A nanobody against a Mycobacterium marinum antitoxin

The target is a type IV toxin-antitoxin system AbiEi family antitoxin domain-containing protein from Mycobacterium marinum.

Target sequence: MNANSRPPCPHCGGWMDTQIADALRFVRQHGGAVRPAEVQEHLGASARKANEVLWTLAQRGLLARIGHGVYTADLALGRRFLLEQLERLTPA

Starting nanobody, numbered sequentially along the chain: QVQLVESGGGLVQAGGSLRLSCAASGFIFLLHLRAWYRQAPGKEREWVAAIISDEEYIKYADSVKGRFTISRDNAKNTVYLQMNSLKPEDTAVYYCYVFLFGEYWGQGTQVTVSA

Predicted structure:
């Protein structure tokens, strides 16, 4: 078990624990949209932990949220989601 | 834990300039939407300008195009609104807005433009 290793976060300047780093690798390799249940299954963790991990990764700018409980490592898709939000808030 | 602090409002003569700042905390280098809104007394809150945090998209309301510039400073996690050629019609409380897994609003900063 490689429990004592924490890679640095390339975007936030902090440290990632091994479980968070593993989840990020999983989502990046998934290639599409990911929900907490898929991360829960991959990590063998609780639903609460999976949600906390996804929230942490998104807060650090490593994932984008593109829907209710839906995350992606594809930041171009995340940008498109943000533009759709802006259009809802800026009537013509 | 997202927190927004607006500053830079005040009283200015028509034709003058102000720069508003919105410092955000709780994230750094995040892909998120930043925007400015304003609300004059008795009127609906209206959108003014927006930027996606990596500067891939910037948009302005027609009423401020050519006069206002939105920009960012990633090192300070701060978004600015440079307001030039101010008019009395620009008098309002200006709110910063962040969309990051939800909507976050600042407390607002008063801008008053006197004739």
């Amino acid at each position: 078990m490689n429990a004592n290793s924490r890679p640095p976060c390339p975007h936030c300047g902090g440290w990632m624990d091994t479980q968070i780093a593993d989840a990020l690798r999983f989502v990046r390799q998934h290639g599409g949209a990911v929900r907490p249940a898929e991360v829960q299954e991959h990590l063998g963790a609780s639903a609460r932990k999976a949600n906390e991990v996804l929230w942490t990764l998104a807060q650090r700018g490593l994932l984008a949220r593109i829907g209710h409980g839906v995350y992606t490592a594809d930041l171009a898709l995340g940008r498109r989601f943000l533009l759709e939000q802006l259009e809802r808030l800026t009537p013509a | 834990q997202v927190q927004l602090v607006e500053s830079g409002g005040g009283l200015v003569q028509a034709g003058g300039s102000l720069r508003l700042s919105c410092a955000a905390s709780g994230f750094i280098f995040l892909l998120h939407l930043r925007a400015w809104y304003r609300q004059a007394p008795g009127k609906e809150r209206e959108w003014v300008a927006a930027i996606i945090s990596d500067e891939e998209y910037i948009k302005y309301a027609d009423s401020v195009k050519g006069r206002f510039t939105i920009s960012r400073d990633n090192a300070k996690n701060t978004v600015y609104l440079q307001m030039n050629s101010l008019k009395p019609e620009d008098t309002a409380v200006y709110y910063c807005y962040v969309f990051l897994f939800g909507e976050y609003w600042g407390q607002g900063t008063q801008v008053t433009v006197s004739a």

All structures and effects described here are computed rather than measured, with each predicted complex judged at its binding interface.

The first variant combines Leu30Arg in CDR1 with Phe101Gly in CDR3 and outperforms the starting design in silico. Arg30 lies against the target's Gly61, as leucine did. Phe101 had covered the target's Trp55, Ala58, Gln59 and Arg65, whereas glycine only grazes the stretch from Arg65 to His68. The binder's Phe29 now covers that patch, and its Leu100 takes over a backbone hydrogen bond to Arg65. Removing the ring may let the loops settle better, although neither mutation is tested alone. Both are carried forward.

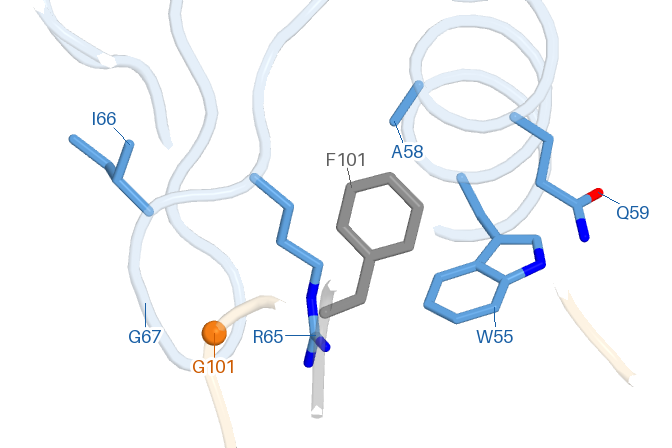
Phe101Gly near the target's Trp55, Ala58, Gln59 and Arg65, with the old side chain in gray, the new one in orange and target residues in blue. In every panel, a dashed line is a polar contact in that particular model; some don't hold up in repeat predictions, and the text doesn't count them.

With Phe29Ser in CDR1 and Leu100Tyr in CDR3, the variant scores level with the best design so far, and neither is kept. Serine retains contact with the target's Ala58 and Gln59 but not Trp55 or Arg65. Tyr100 rests against Arg65, losing leucine's backbone hydrogen bond and its contact with Trp55. These losses either cost little or are offset.

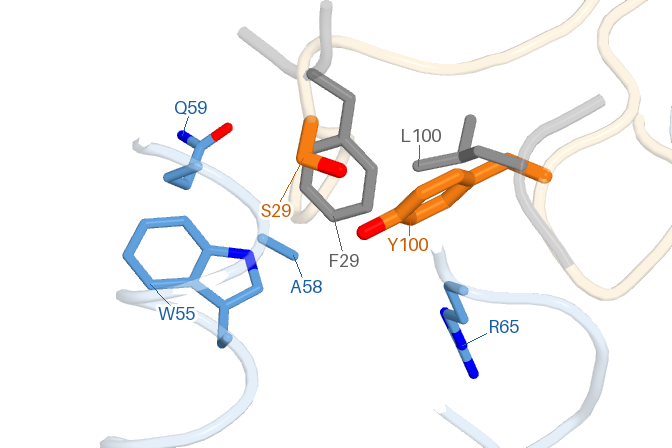
Phe29Ser and Leu100Tyr beside the target's Trp55, Ala58, Gln59 and Arg65.

Phe29Trp and Phe99Trp, in CDR1 and CDR3, have a neutral predicted effect and are set aside. Trp29 finds no consistent partner, while Trp99 keeps the target's Leu82 and Gln85 and exchanges Phe81 for Ile66. The larger rings bring no net advantage.

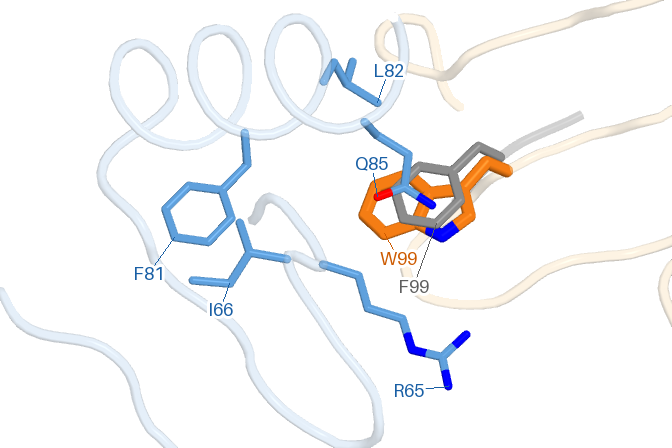
Phe99Trp among the target's Arg65, Ile66, Phe81, Leu82 and Gln85.

Ile52Val, in CDR2, makes no appreciable difference in silico and is not retained. Valine meets the target's Leu82 and Leu83, as isoleucine does, and also Leu86. A slightly smaller branched hydrocarbon appears to suit this nonpolar helix face equally well.

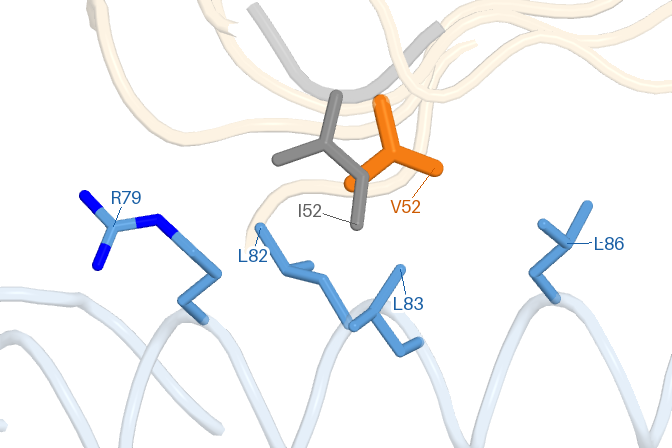
Ile52Val beside the target's Arg79, Leu82, Leu83 and Leu86.

The CDR2 pair Ala50Met and Lys59Tyr scores below the best design so far and is dropped. The variant cannot be placed reliably, so only the old contacts offer clues. Ala50 sat at the edge of the target's Leu86, while the binder's Lys59 touched Leu86 and formed a salt bridge with Glu87. Crowding by methionine or loss of the charge pair could be responsible.

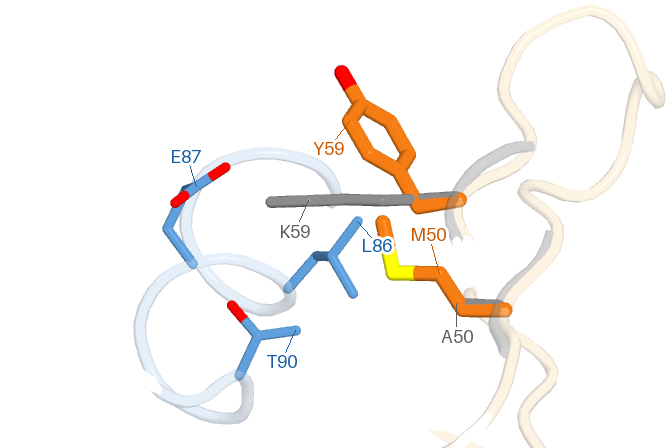
Ala50Met and Lys59Tyr near the target's Leu86, Glu87 and Thr90, with the variant laid onto the earlier design's pose.

Phe27Leu in CDR1, together with Ile52Phe in CDR2, is predicted to destabilize the complex, and both are discarded. Again the binding geometry is uncertain. Phe27 had only brushed the target's Trp55 and Gln59, whereas Ile52 fitted against Leu82 and Leu83, where a rigid ring may be too bulky.

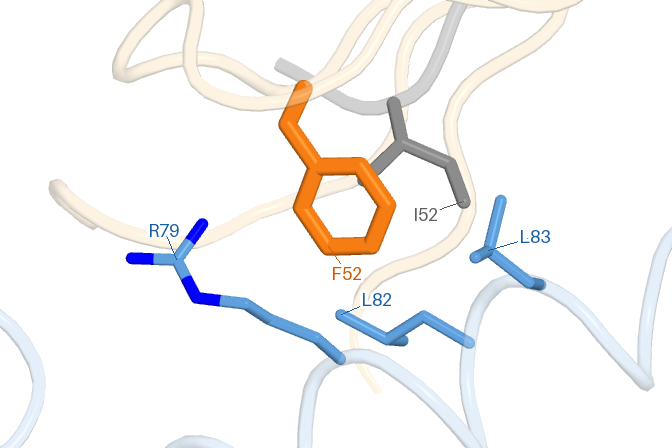
Ile52Phe beside the target's Arg79, Leu82 and Leu83.

Phe99Leu, in CDR3, scores about the same as the best design so far, which stays in place. Leucine keeps contact with the target's Gln85 but no longer reaches Phe81 or Leu82. The aromatic ring therefore seems dispensable when a nonpolar side chain replaces it.

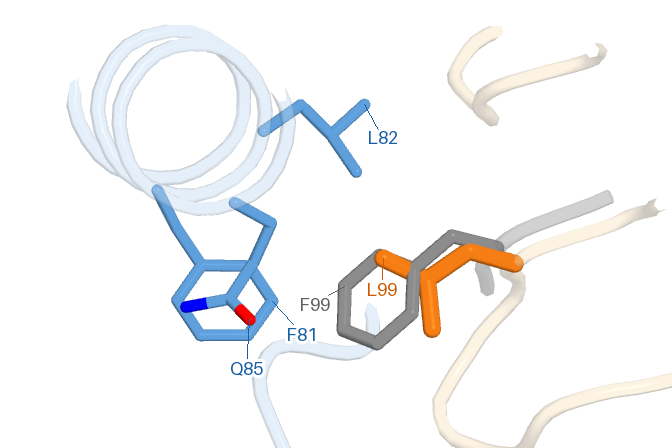
Phe99Leu beside the target's Phe81, Leu82 and Gln85.

A variant with Leu33Ala in CDR1 and Phe99Tyr in CDR3 underperforms in silico and is not pursued. No dependable arrangement of the complex emerges. Alanine probably gives up the hydrophobic contact that Leu33 made with the target's Leu86, and tyrosine may bring a hydroxyl into nonpolar surroundings near Phe81 and Leu82. The two effects cannot be separated.

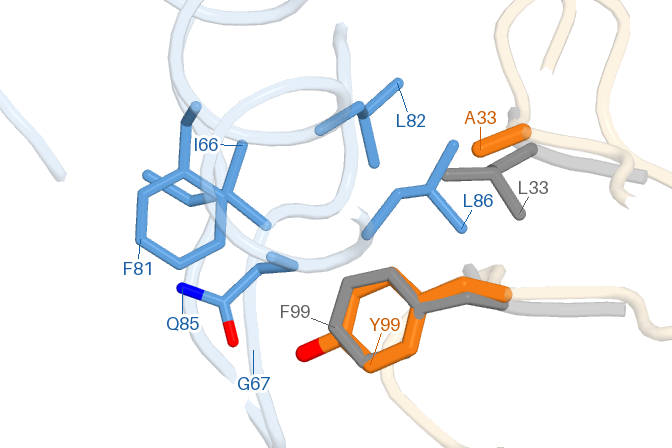
Leu33Ala and Phe99Tyr near the target's Phe81, Leu82, Gln85 and Leu86.

For Arg30Gly in CDR1 with Tyr97His in CDR3, the predicted effect is neutral, and neither is adopted. Gly30 only skims the target around Gly61, and histidine loses tyrosine's hydrogen bond to the target's Gln85 and contact with Leu89. The nanobody repositions, bringing its framework residues Tyr37 and Trp47 against the target's Leu86, which may compensate.

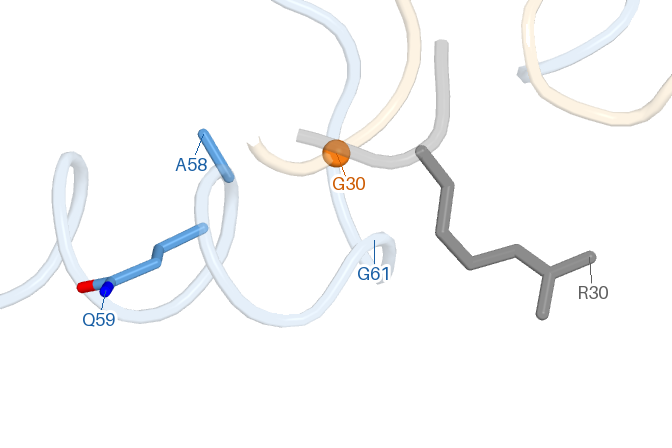
Arg30Gly near the target's Ala58, Gln59 and Gly61.

Phe29Tyr in CDR1 with Ile52Phe in CDR2 scores far below the best design so far and is abandoned. The prediction leaves the new contacts unresolved. Phe29 had covered the target's Trp55, Ala58, Gln59 and Arg65, and tyrosine adds just a hydroxyl. Ile52Phe has now appeared in two unfavorable variants, which suggests, without proving, that the ring fits poorly against the target's Leu82 and Leu83.

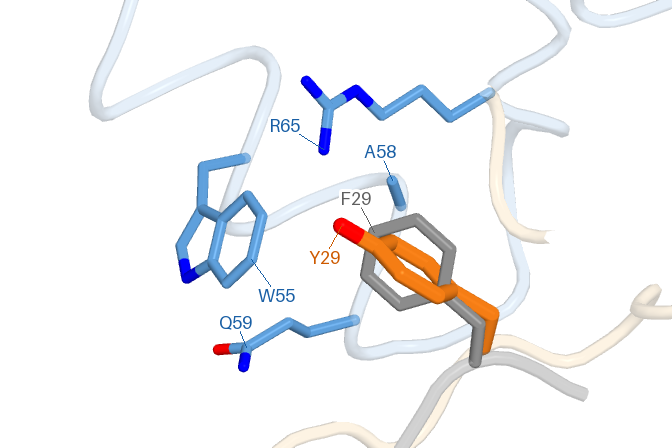
Phe29Tyr beside the target's Trp55, Ala58, Gln59 and Arg65.

Leu100Asp and Gly102Asp, both in CDR3, are predicted to stabilize the complex. Leu100 had touched the target's Trp55 and hydrogen-bonded through its backbone to Arg65, which Gly102 scarcely reached. Now both aspartates form salt bridges with Arg65, whose positive guanidinium group can engage more than one carboxylate. The nanobody shifts, settling its Phe27 against the target's Trp55 and Gln59 and losing the salt bridge from its Lys59 to Glu87. Charge complementarity at Arg65 is the likely benefit, though each aspartate's share is unknown. This becomes the best design so far.

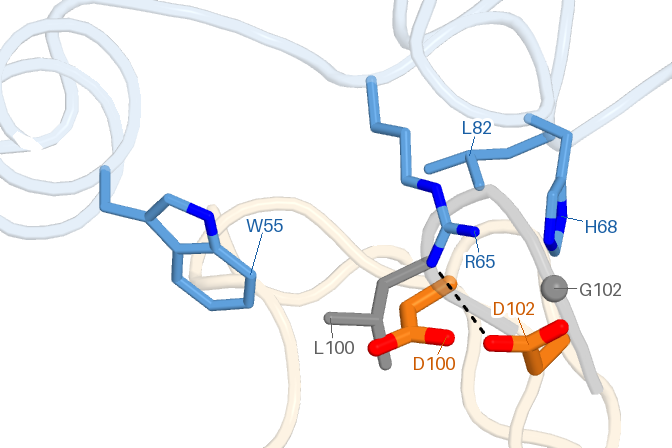
Leu100Asp and Gly102Asp near the target's Trp55, Arg65, His68 and Leu82.

Phe29Tyr in CDR1 and Tyr57Met in CDR2 leave the computed result essentially unchanged and are not kept. Tyr29 holds the target's Ala58 and Arg65 and trades Tyr71 for Trp55. Met57 preserves contact with the target's Leu83 and adds Arg79. Tyrosine is thus tolerated at position 29 here, which adds to the suspicion of Ile52Phe in the earlier pairing.

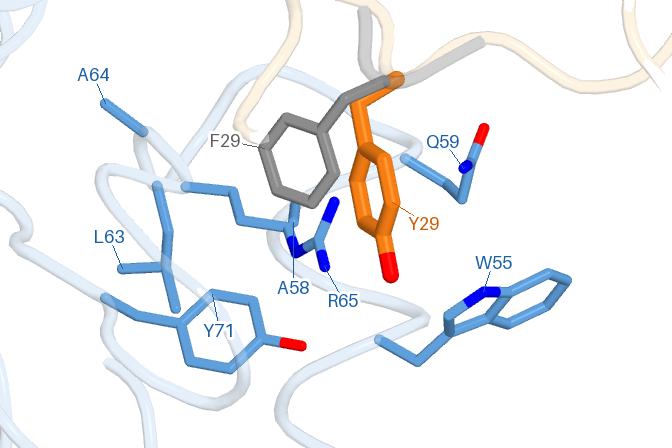
Phe29Tyr among the target's Trp55, Ala58, Gln59, Arg65 and Tyr71.

Phe29Ser alone, in CDR1, outperforms the best design so far in silico and is carried forward. Serine gives up the target's Tyr71 but stays against Ala58 and Arg65. The binder's Arg30 gains a backbone-to-backbone hydrogen bond with Ala58 and a contact with Arg60, and its Leu31 regains the target's Leu82. The smaller side chain may let CDR1 sit closer. The same mutation brought no gain alongside Leu100Tyr, before the aspartates were present, so its value seems to depend on context.

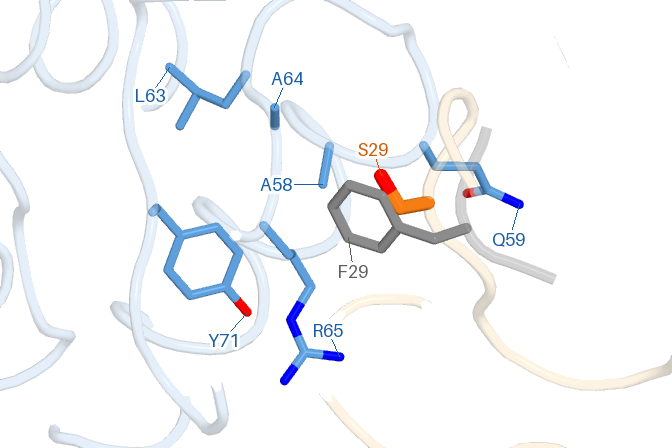
Phe29Ser near the target's Ala58, Gln59, Arg65 and Tyr71.

The predicted effect of Ile52Asn in CDR2 with Asp100Thr in CDR3 is negative, and neither is retained. Polar asparagine loses the target's Leu83 and hardly reaches Leu82. Threonine offers the target's Arg65 a hydrogen bond in place of a salt bridge. The binder's Leu31 also loses the target's Gly78 and Leu82. Either mutation could account for the decline.

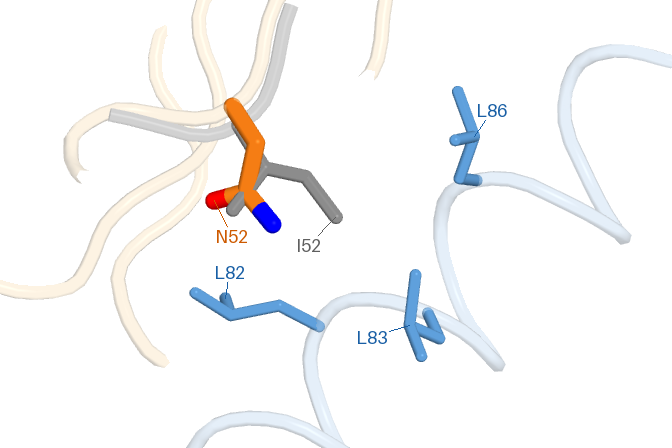
Ile52Asn beside the target's Leu82, Leu83 and Leu86.

Phe27Leu and Arg30Tyr, both in CDR1, score on a par with the best design so far, which is unchanged. Leu27 keeps the target's Trp55 but loses Gln59. Tyr30 loses the target's Arg60 but preserves the Gly61 contact and the hydrogen bond to Ala58. That bond joins two backbones, which may explain why such different side chains serve.

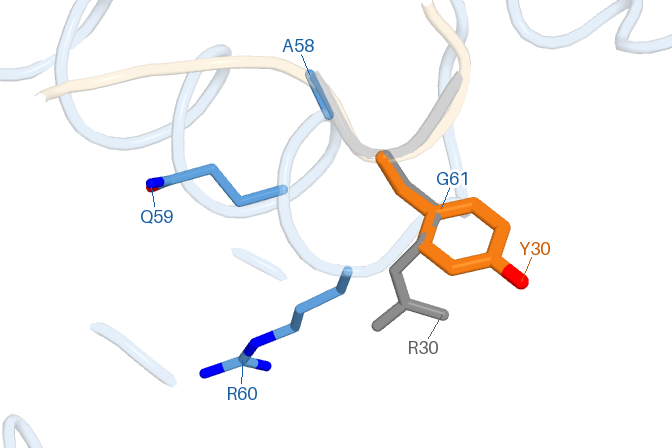
Arg30Tyr beside the target's Ala58, Gln59, Arg60 and Gly61.

The variant carrying Ser29Arg in CDR1 and Tyr57Phe in CDR2 underperforms in silico and is discarded. Phe57 keeps tyrosine's contacts with the target's Leu83 and Leu86. Arg29 adds contact with the target's Trp55 and a hydrogen bond to Tyr71, but puts a positive charge close to Arg65. The binder's Asp100 loses its salt bridge to Arg65, and its Asp102 loses the target's His68. Repulsion is a plausible cause, despite the added contacts.

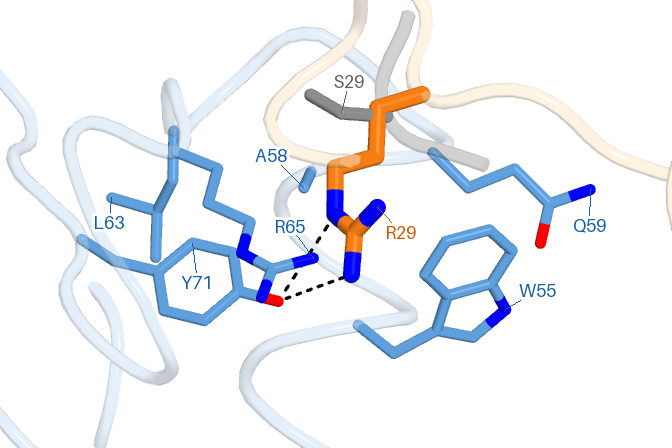
Ser29Arg among the target's Trp55, Ala58, Gln59, Arg65 and Tyr71.

Ile52Thr in CDR2 with Phe99Arg in CDR3 is predicted to destabilize the complex and is not adopted. Threonine holds the target's Leu82 but loses Leu83, and arginine keeps only Gln85. The hydrogen bond from the binder's Tyr97 to Gln85 also disappears. Leucine at position 99 lost the same Phe81 and Leu82 contacts without penalty, so the added polarity at either position is a likelier cause than those losses alone.

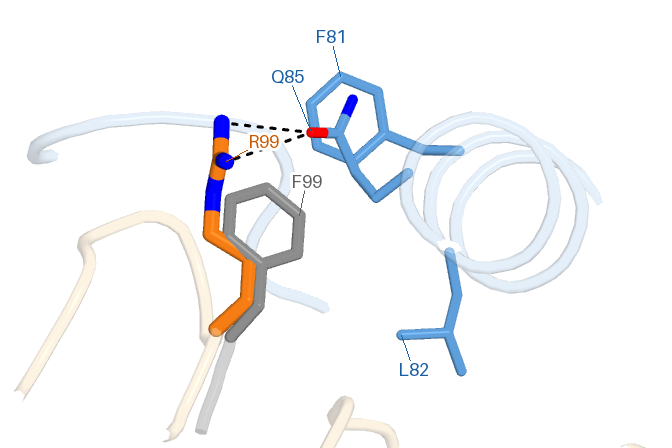
Phe99Arg beside the target's Phe81, Leu82 and Gln85.

The best design overall carries Phe29Ser, Leu30Arg, Leu100Asp, Phe101Gly and Gly102Asp. It scores far above the starting nanobody, and its interface is predicted with confidence.

Final sequence: QVQLVESGGGLVQAGGSLRLSCAASGFISRLHLRAWYRQAPGKEREWVAAIISDEEYIKYADSVKGRFTISRDNAKNTVYLQMNSLKPEDTAVYYCYVFDGDEYWGQGTQVTVSA

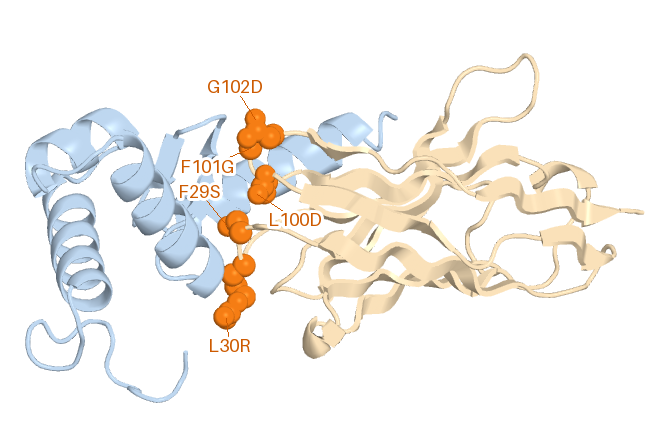
The final complex, with the target in pale blue, the binder in pale orange and the side chains that differ from the start as orange spheres.

Against this target, the predictions favor nonpolar coverage of the helix bearing Leu82, Leu83 and Leu86, supplied by the binder's Leu31, Leu33, Ala50, Ile52, Tyr57 and Phe99. Position 52 suits isoleucine or valine, while position 99 accepts phenylalanine, leucine or tryptophan. Polar contacts border this surface in the model: the binder's Asp54 pairs with the target's Arg79, and its Tyr97 and Glu103 hydrogen-bond to Gln85.

Around the target's Arg65, the predictions favor aspartates at binder positions 100 and 102, next to Gly101. With these in place, a small serine is preferred at position 29, and the backbone at position 30 bonds to the target's Ala58, with either arginine or tyrosine as the side chain.

The predictions argue against a positive charge at binder position 29, an aromatic or polar residue at 52, and tyrosine or arginine at 99. Shrinking Leu33 or enlarging Ala50 also looks risky. Each of these cautions comes from paired mutations, so the blame on any one position remains an inference.